The target was a DUF4248 domain-containing protein from Prevotellaceae, possibly just one domain of the full protein. Its site combined a helical surface rich in aromatic residues with a neighbouring loop and the C-terminal tail.

Target sequence: MENVNRMYSKTELGLLYFPDATDKDTARRHIMVWIKRCKPLWRELEGMGYDANTKYLPPKMVNAIFEYLGEPGC

The binder was an antibody Fv with this starting sequence: VH: EVQLVQSGAEVKKPGSSVKVSCKASGGTFSTYGYSWVRQAPGQGLEWMGVILPLLDLANYAQKFQGRVTITADESTSTAYMELSSLRSEDTAVYYCARSRGGFYYAFSLAYWGQGTLVTVSS VL: NFMLTQPHSVSESPGKTVTISCTRSSGSIENYGVQWYQQRPGSAPTTVIYDNNKRPSGVPDRFSGSIDSSSNSASLTISGLKTEDEADYYCQSSDSFSLIAVFGGGTKLTVL

Modelled complex:
């Protein structure tokens, strides 16, 4: 697995995982539900400084999400 | 080595329930998806449902909603499928299958159990 | 939910090439991975293609998979057919939003 070297918005991640979502807010909310349900991942993100106002995820957080939930596309 | 070893064949009466086990080896049990797929005699493969232990989540095909329960026991690395209110039409080989990855790849089935024949007869 | 439609049977001679189609009824096939499974009589299925076009270790490179977005379909292509390739072949795909998987009806491959 290649390390991510750029930031992603939460909306961008939502659309990556759920390309058929009815709109981008739905896609963003849906991926956040799965991130929070994955307790080890959620704990790591909070330890990295994630909070409710976070809109853009640094590479470290994105790498953790891809590790736990699988990276779409390849 | 990944292996999925299922419990033995069962003969059941209509109206009863069956619970089939699938013991997984190789890798960390909870990080994968475990699907159950059945095949009636002379018929195709039919997906029944999945469990994602890491997310504490099971989901089922609409056809089986209300009759199937899929569970997992991390301490024994074993997935289970229970089908209730059995009918003769439920006579089939029941397979478990492990995904190649978690959540996003949960439906990329990489490894299959040997199958468990369940026969429902009066 | 969606359906995957396959031909009931295909046949071809040893050494030739066969293609088995798999058409998705709704949702874009390119948005979800397509798997192909081989099942010989009396045996459990085995994976021959995953994620559209990837081969598990041990699967010969004469097995290949492809996607055609314009027809919303996937194809399994087997070149250099051998008698041992005679089996049932199932395509399978999913909907990650609804967390469901669906199998095609299966295709019986006969090698004459």
């Amino acid at each position: 697995m290649e390390n991510v070297n750029r930031m992603y918005s939460k909306t961008e991640l939502g659309l990556l995982y759920f390309p058929d979502a009815t709109d981008k807010d739905t896609a963003r909310r849906h991926i956040m539900v799965w991130i929070k349900r994955c307790k080890p991942l959620w704990r790591e993100l909070e330890g990295m400084g994630y909070d409710a106002n976070t809109k853009y995820l640094p590479p470290k957080m994105v790498n953790a999400i891809f590790e736990y939930l699988g990276e779409p596309g390849c | 080595e990944v292996q999925l070893v299922q419990s033995g064949a069962e003969v059941k009466k209509p109206g009863s329930s069956v619970k089939v086990s699938c013991k997984a080896s190789g890798g960390t049990f909870s990080t994968y998806g475990y699907s159950w797929v059945r095949q009636a005699p002379g018929q195709g493969l039919e997906w029944m449902g999945v469990i994602l232990p890491l997310l504490d989540l099971a989901n089922y095909a609409q056809k089986f909603q209300g009759r199937v329960t899929i569970t997992a026991d991390e301490s024994t690395s074993t997935a289970y499928m229970e089908l209730s209110s059995l009918r003769s039409e439920d006579t089939a080989v029941y397979y478990c299958a492990r995904s190649r990855g978690g959540f996003y790849y949960a439906f990329s089935l990489a490894y299959w159990g040997q199958g468990t024949l369940v026969t429902v007869s009066s | 939910n969606f359906m995957l439609t396959q031909p009931h049977s295909v046949s071809e001679s040893p050494g030739k090439t066969v293609t088995i189609s798999c058409t998705r009824s709704s949702g874009s096939i390119e948005n979800y991975g397509v798997q192909w499974y081989q099942q010989r009589p009396g045996s459990a299925p085995t994976t021959v293609i995953y994620d559209n076009n990837k081969r598990p270790s041990g699967v010969p490179d004469r097995f290949s998979g492809s996607i055609d977005s314009s027809s919303n379909s996937a194809s399994l292509t087997i070149s250099g057919l051998k008698t041992e390739d005679e089996a049932d072949y199932y395509c399978q795909s999913s909907d990650s939003f609804s967390l469901i998987a669906v199998f095609g009806g299966g295709t019986k491959l006969t090698v004459l």

All structures and changes in binding here came from computation, not measurement. HC and LC mark the binder's heavy and light chains, and residues without a chain label belong to the target. Numbering runs sequentially along each chain.

At the start, HC Leu54, HC Leu55 and HC Leu57 of CDR-H2 covered Trp34, Arg37, Cys38 and Pro40. Aromatic residues in CDR-H3 reached from Tyr17, Phe18 and Trp34 to the stretch from Leu69 to Pro72. CDR-L1 met Pro19 and Asp20, while CDR-L3 lay against Phe18, Thr26, His30 and Trp34. Each round mutated the best design so far, called the reference.

Round 1 made HC Gly102→Pro in CDR-H3, where the glycine only grazed Leu69. The call was that predicted binding went up sharply. Proline rested against Tyr68, Leu69 and Gly70. Its ring probably supplied nonpolar surface that glycine lacked, and may also have stiffened the loop in a suitable shape. This variant became the reference.

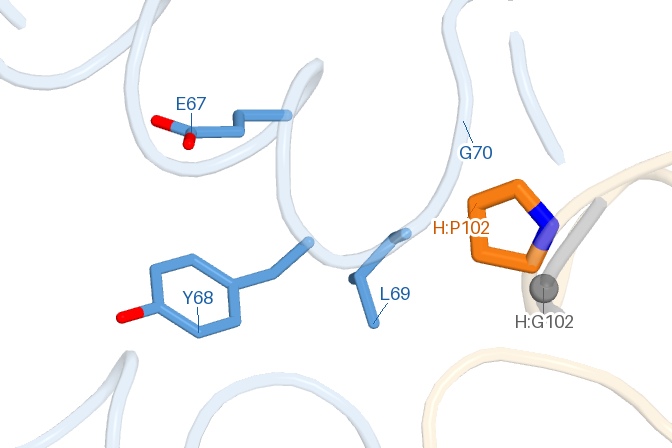
HC Gly102→Pro is shown beside Tyr68, Leu69 and Gly70, with the old residue gray, the new one orange and the target's residues blue. Each close-up shows one of several predicted models, with close polar atoms joined by dashes; a bond that most other predictions lack is treated as absent in the text.

Round 2 combined HC Leu57→Glu, HC Phe103→Leu and, in CDR-L1, LC Ser28→Asn. The original leucine touched Trp34 and Arg37, the phenylalanine touched Phe18, Trp34 and Leu69, and the serine brushed Asp20. Comparing predicted binding, the advantage went to the reference. Glutamate formed a salt bridge with Arg37 and asparagine hydrogen-bonded to Asp20, but HC Leu103 missed Phe18, and HC positions 55 and 57 left Trp34. The polar gains apparently did not repay the lost packing.

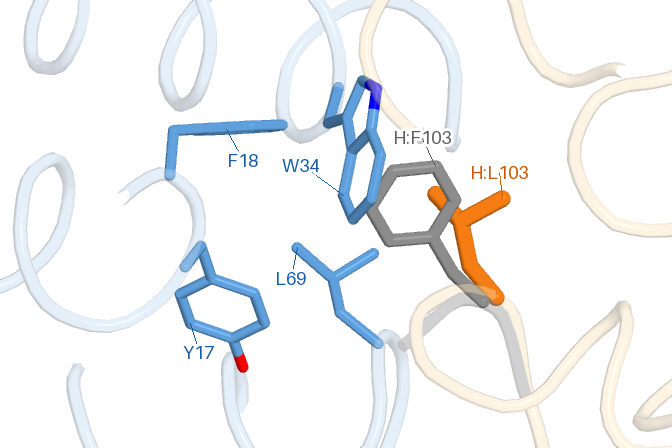
HC Phe103→Leu is shown with Tyr17, Phe18, Trp34 and Leu69.

Round 3 made LC Ser98→Leu in CDR-L3, at a serine with no lasting target contact. As far as modelled binding went, the mutation was neutral, and it was not kept. Leucine found no partner either, which likely explains the result, although a backbone hydrogen bond between LC Phe97 and His30 disappeared.

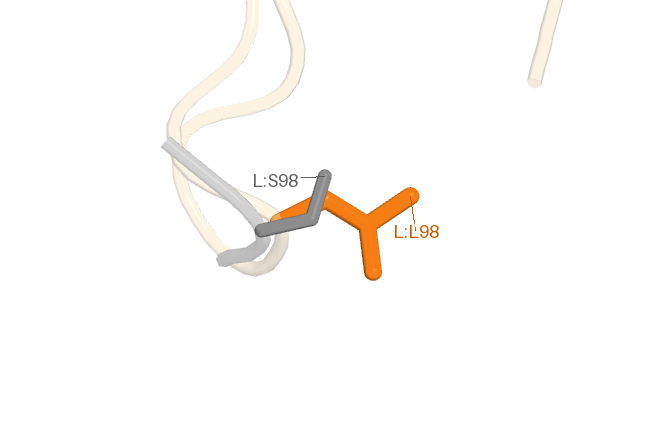
LC Ser98→Leu is shown with no target residue near enough to draw.

Round 4 paired HC Pro102→Asn with LC Lys54→Trp in CDR-L2. The proline lay along Tyr68, Leu69 and Gly70, whereas the lysine scarcely reached Cys74. With the pair in place, binding dropped steeply, per the model. Asparagine traded the packing for a hydrogen bond to the Tyr68 backbone, and tryptophan made no stable contact. Losing proline was the likelier cause, given round 1, though the mutations were not separated.

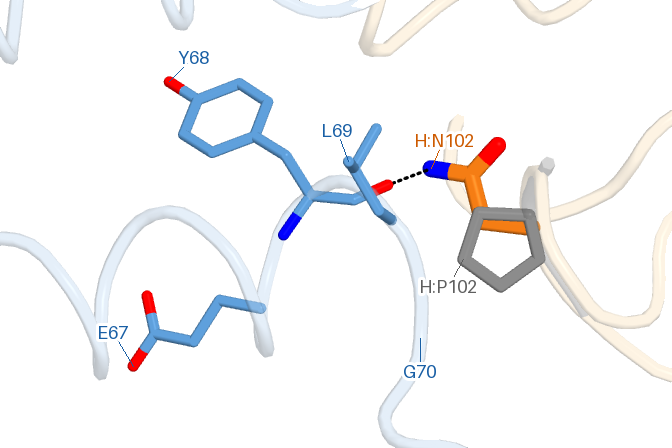
HC Pro102→Asn is shown with Glu67, Tyr68, Leu69 and Gly70.

Round 5 brought together HC Leu57→Val, HC Phe103→Leu and LC Asn31→Pro. The leucine had contacted Trp34 and Arg37, the phenylalanine Phe18, Trp34 and Leu69, and the asparagine Pro19 and Asp20. The prediction marked this as probably a far worse binder. Valine lost Arg37, the new leucine exchanged Phe18 for Tyr17, and proline could not keep asparagine's hydrogen bond to Asp20. HC Tyr105 also let go of Gly70 and Glu71, so the cost may have been spread across the interface.

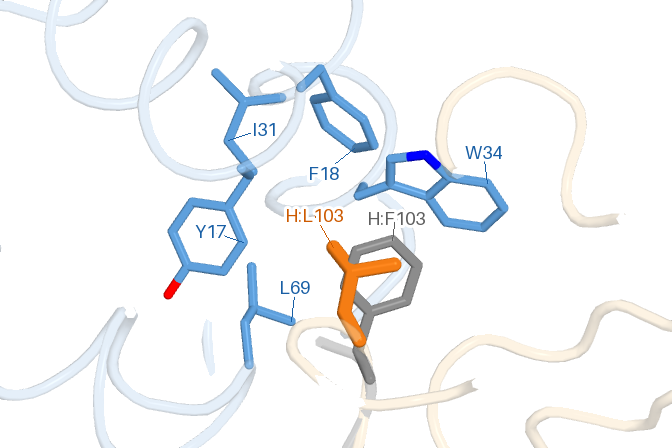
HC Phe103→Leu is shown among Tyr17, Phe18, Ile31, Trp34 and Leu69.

Round 6 combined HC Asp56→Phe, HC Phe103→Thr and LC Ser28→Lys. The aspartate had a backbone hydrogen bond to Arg37, the phenylalanine lay on Phe18, Trp34 and Leu69, and the serine skimmed Asp20. Here the call was a rise in predicted binding, and all three mutations entered the reference. HC Phe56 kept the backbone bond, threonine retained Trp34 and Leu69, and lysine still hardly met Asp20. These contacts did not explain the gain. Removing an acid and adding a base might have suited a site bearing Asp20 and Glu71, but no single mutation could be credited.

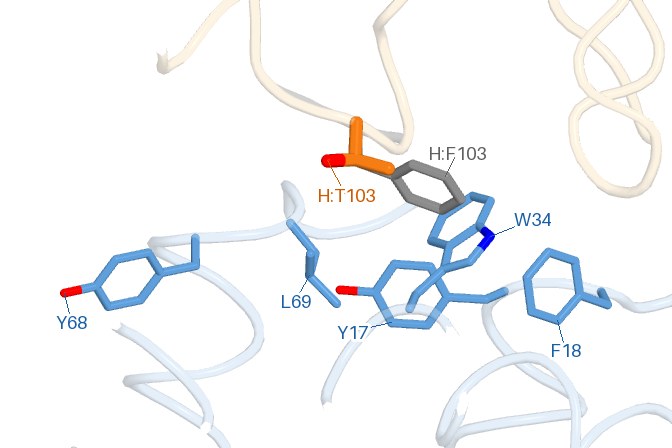
HC Phe103→Thr is shown with Tyr17, Phe18, Trp34 and Leu69.

Round 7 paired HC Thr103→Pro with LC Ser96→Leu in CDR-L3. The threonine rested on Trp34 and Leu69, while the serine only approached Tyr17, Phe18 and Trp34. Against the reference, the advantage in computed binding went to the variant, which replaced it. Proline kept threonine's partners, leucine packed against Phe18 and Trp34, and LC Tyr32 gained contacts with Pro19 and the Tyr17 backbone. Leucine plausibly filled a gap beside the aromatic rings while proline restrained CDR-H3, though their shares were unknown.

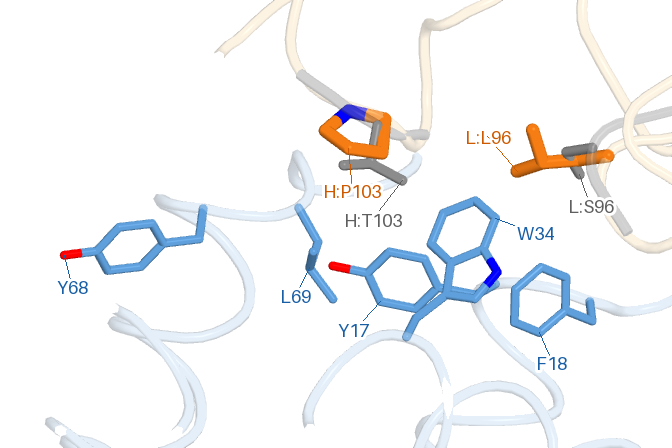
HC Thr103→Pro and LC Ser96→Leu are shown with Tyr17, Phe18, Trp34 and Leu69.

Round 8 made HC Leu54→Glu and LC Phe97→Gln. The leucine touched Cys38, and the phenylalanine sat among Phe18, Ala21, Thr26 and His30. For predicted binding, the pair was severely detrimental. The antibody could not be placed reliably on the target, so there were no new contacts to read. Making both hydrophobic positions polar presumably removed too much packing.

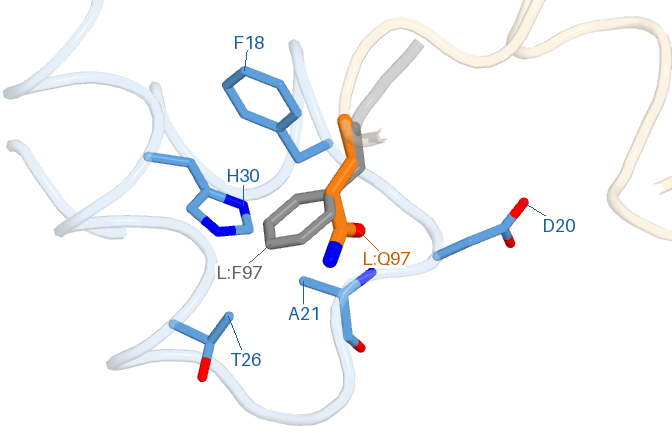
LC Phe97→Gln is shown with Phe18, Ala21, Thr26 and His30.

Round 9 made HC Leu54→Phe alone, replacing the same leucine next to Cys38. Binding held about steady, per the model, and the reference kept leucine. The ring reached Pro40 and Tyr68 as well as Cys38. It seemed to fit, but a wider footprint brought no clear benefit.

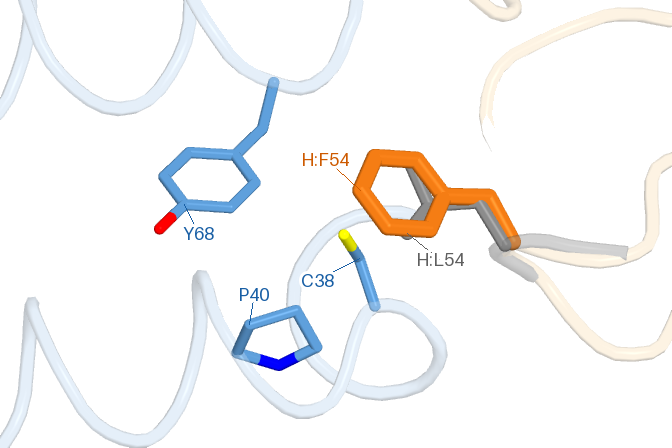
HC Leu54→Phe is shown with Cys38, Pro40 and Tyr68.

Round 10 changed that neighbour of Cys38 again, with HC Leu54→Trp. The computed verdict was probably a much worse binder. Tryptophan packed only against Cys38, while HC Tyr105 lost a hydrogen bond to Gly73 and LC Tyr32 lost Pro19. Since phenylalanine was tolerated, the larger indole may have exceeded the available room and shifted the antibody.

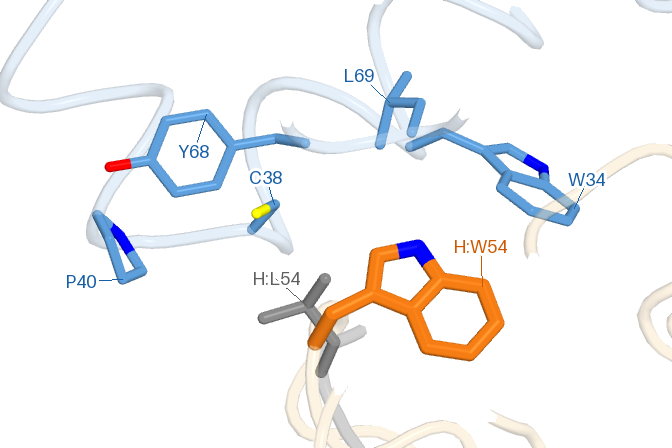
HC Leu54→Trp is shown with Trp34, Cys38, Pro40, Tyr68 and Leu69.

Round 11 made HC Arg100→Ser in CDR-H3, where arginine hydrogen-bonded to the backbone of Cys74. The call on predicted binding was flat, and arginine stayed. Serine had no persistent contact, suggesting that this bond to the target's last residue was worth little, as is common where water competes for the same groups.

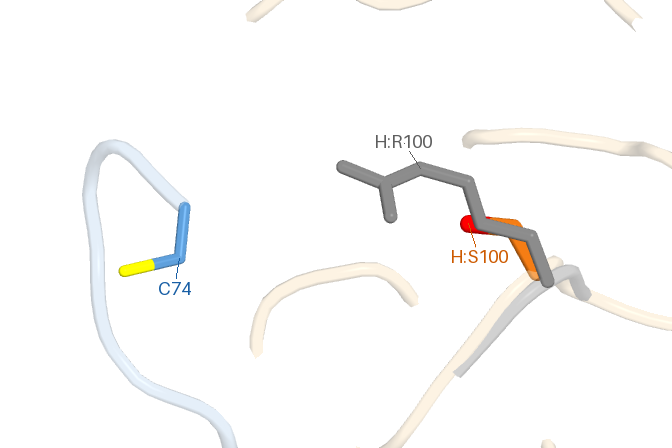
HC Arg100→Ser is shown beside Cys74.

Round 12 combined HC Leu55→Phe, HC Tyr104→Trp and HC Tyr105→Arg. The leucine touched Trp34, Arg37 and Cys38. HC Tyr104 lay on Tyr17, Gly70 and Pro72, and HC Tyr105 lay on Gly70, Glu71 and Cys74 while hydrogen-bonding to the tail's backbone. In modelled binding, the reference had a large advantage. Both new aromatics added contacts, but arginine kept only hydrogen bonds to Glu71 and Gly73, with none of tyrosine's packing. That loss, or crowding by the bigger residues, could have been responsible.

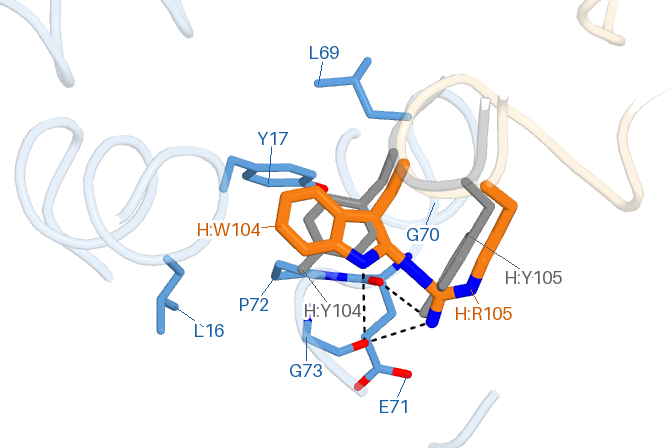
HC Tyr104→Trp and HC Tyr105→Arg are shown with Tyr17 and the stretch from Leu69 to Gly73.

Round 13 made HC Leu54→Phe, HC Pro102→Glu and LC Tyr32→Arg. The leucine met Cys38, the proline met Leu69 and Gly70, and the tyrosine engaged Tyr17, Pro19 and Asp20. As far as expected binding went, the set was strongly detrimental, and no trustworthy arrangement of the complex emerged. Because HC Phe54 alone had been neutral, suspicion fell on the new charged residues.

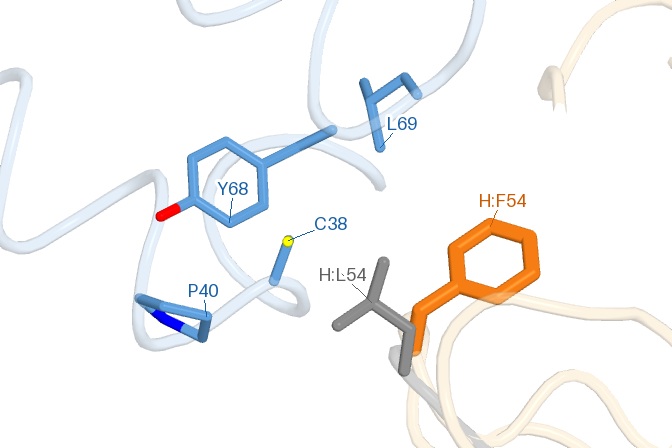
HC Leu54→Phe is shown near Cys38, Pro40 and Tyr68, with the variant laid onto the earlier design's pose.

Round 14 made LC Tyr32→Asn in CDR-L1. The tyrosine covered Pro19 and Asp20 and hydrogen-bonded to Asp20 and the Tyr17 backbone. Binding stayed about level, per the model, so tyrosine was retained. Asparagine kept a hydrogen bond to Asp20, and neighbouring LC Asn31 also bonded to that residue, perhaps compensating for the missing ring.

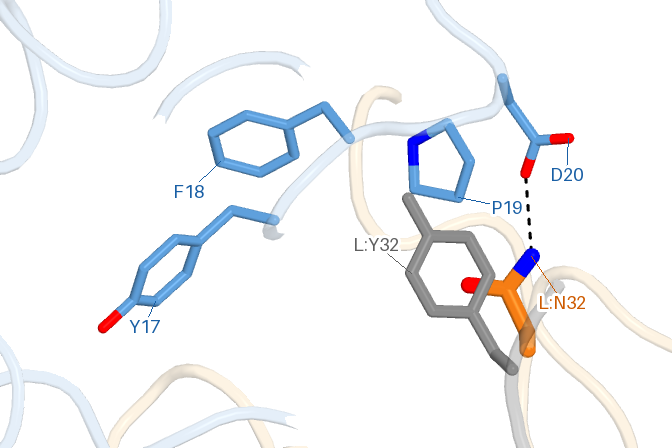
LC Tyr32→Asn is shown with Tyr17, Phe18, Pro19 and Asp20.

Round 15 paired HC Arg100→Tyr with HC Pro103→Phe. The arginine bonded to Cys74, and the proline sat against Trp34 and Leu69. The prediction labelled this a probably worse binder. Tyrosine made no lasting contact, and phenylalanine added Tyr17 and Phe18, but LC Leu96 lost Trp34. As the arginine had seemed dispensable, competition between HC Phe103 and LC Leu96 for space was a reasonable, unproven explanation.

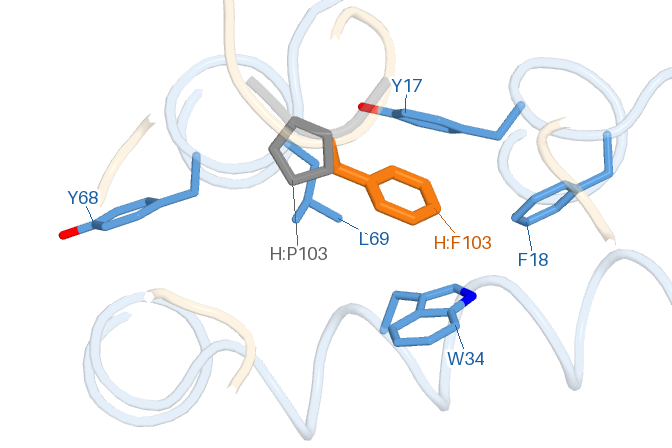
HC Pro103→Phe is shown with Tyr17, Phe18, Trp34 and Leu69.

Round 16 combined HC Pro102→Glu and HC Tyr105→Arg. The proline had covered Leu69 and Gly70, and the tyrosine had run along the tail from Gly70 to Cys74. The call was that predicted binding fell a long way, with no dependable structure for the complex. Flexible, charged side chains were probably poor substitutes for rings lying against the target's backbone.

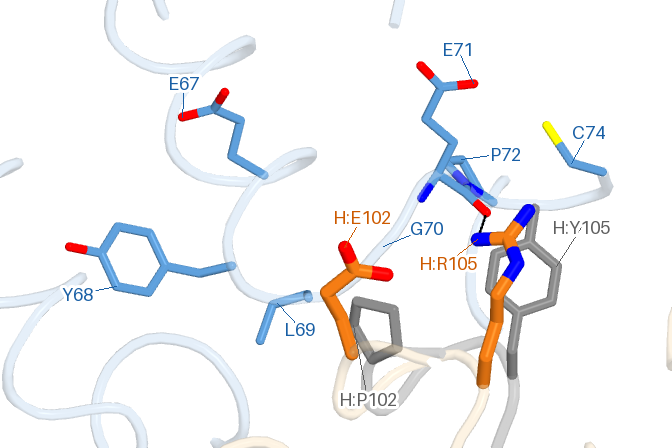
HC Pro102→Glu and HC Tyr105→Arg are shown with Glu67 through Pro72, and Cys74.

Round 17 made HC Pro103→Leu, HC Tyr104→Phe and LC Asn31→Tyr. The proline touched Trp34 and Leu69, the tyrosine touched Tyr17, Gly70 and Pro72, and the asparagine touched Pro19. On computed binding, the reference again came out ahead. Both HC replacements kept those partners and LC Tyr31 added Asp20, although HC Leu57 lost Arg37. The contacts offered little explanation; proline's rigidity or tyrosine's hydroxyl may have mattered.

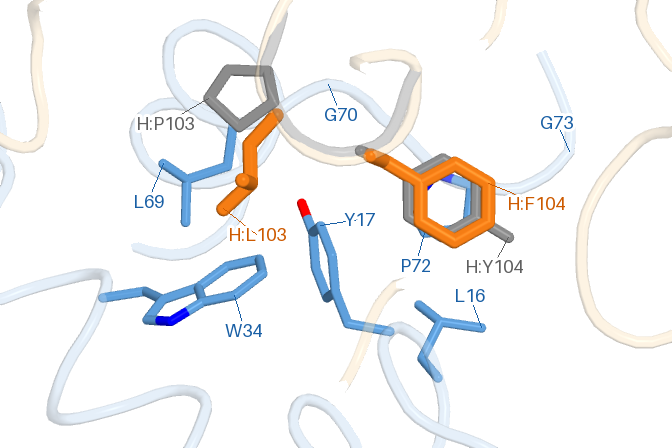
HC Pro103→Leu and HC Tyr104→Phe are shown with Tyr17, Trp34, Leu69, Gly70 and Pro72.

Round 18 combined HC Leu55→Val, HC Arg100→Thr and LC Leu96→Glu. HC Leu55 lay on Trp34, Arg37 and Cys38, the arginine bonded to Cys74, and LC Leu96 met Phe18 and Trp34. For predicted binding, the combination was highly detrimental. Valine lost both packing and a backbone hydrogen bond with Arg37, threonine had no stable partner, and glutamate merely brushed the aromatic pair. The shorter CDR-H2 side chain and a charge beside nonpolar rings were both plausible causes.

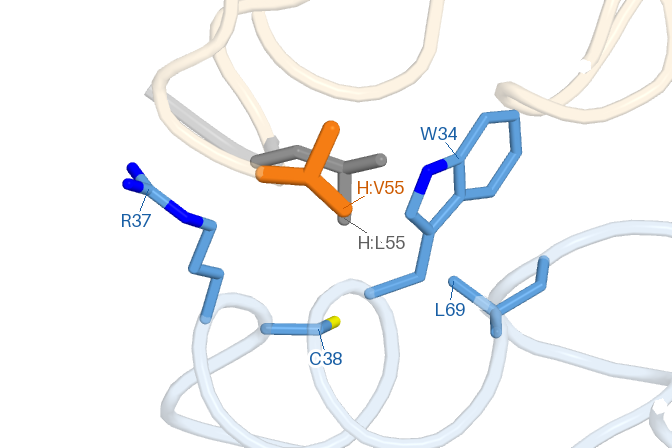
HC Leu55→Val is shown with Trp34, Arg37, Cys38 and Leu69.

The best design overall was the reference established in round 7. It differed from the start by HC Asp56→Phe, HC Gly102→Pro, HC Phe103→Pro, LC Ser28→Lys and LC Ser96→Leu. It was predicted to bind far better than the start, and its interface was modelled with confidence.

Final sequence: VH: EVQLVQSGAEVKKPGSSVKVSCKASGGTFSTYGYSWVRQAPGQGLEWMGVILPLLFLANYAQKFQGRVTITADESTSTAYMELSSLRSEDTAVYYCARSRGPPYYAFSLAYWGQGTLVTVSS VL: NFMLTQPHSVSESPGKTVTISCTRSSGKIENYGVQWYQQRPGSAPTTVIYDNNKRPSGVPDRFSGSIDSSSNSASLTISGLKTEDEADYYCQSSDLFSLIAVFGGGTKLTVL

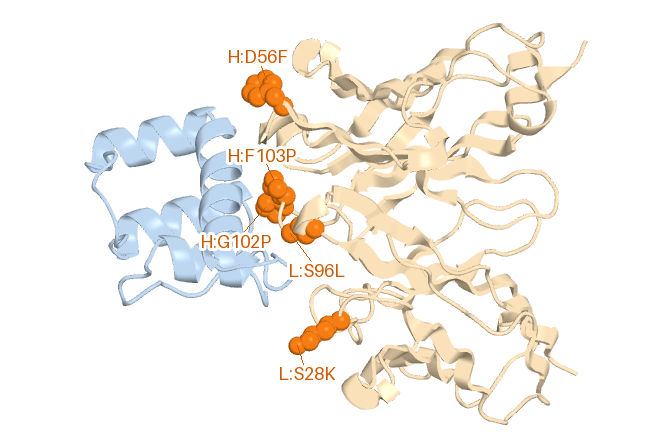
The whole final complex is shown with the target pale blue, the binder pale orange and the side chains that differ from the start as orange spheres.

Taken together, the predictions favored a CDR-H3 with compact, rigid residues against Trp34, Leu69 and Gly70. HC Pro102 had the clearest support, as the only gain from an isolated mutation. HC Pro103 and LC Leu96 were favored as a pair, the leucine covering Phe18 and Trp34. Around them, the best design kept HC Tyr104 and HC Tyr105 along the tail, HC Leu55 against Trp34, Arg37 and Cys38, and LC Phe97 between Phe18 and His30, though these were changed only in combinations. HC position 54 accepted leucine or phenylalanine, LC position 32 accepted tyrosine or asparagine as a hydrogen-bond donor to Asp20, and HC position 100 and LC position 98 each tolerated a substitution.

The predictions disfavored tryptophan at HC position 54, and combinations that put leucine at HC position 103 or restored phenylalanine there. They most consistently disfavored variants with charged or polar replacements at HC positions 54, 102 and 105 or LC positions 96 and 97. On this target, they favored preserving close-fitting nonpolar packing over exchanging it for hydrogen bonds or salt bridges.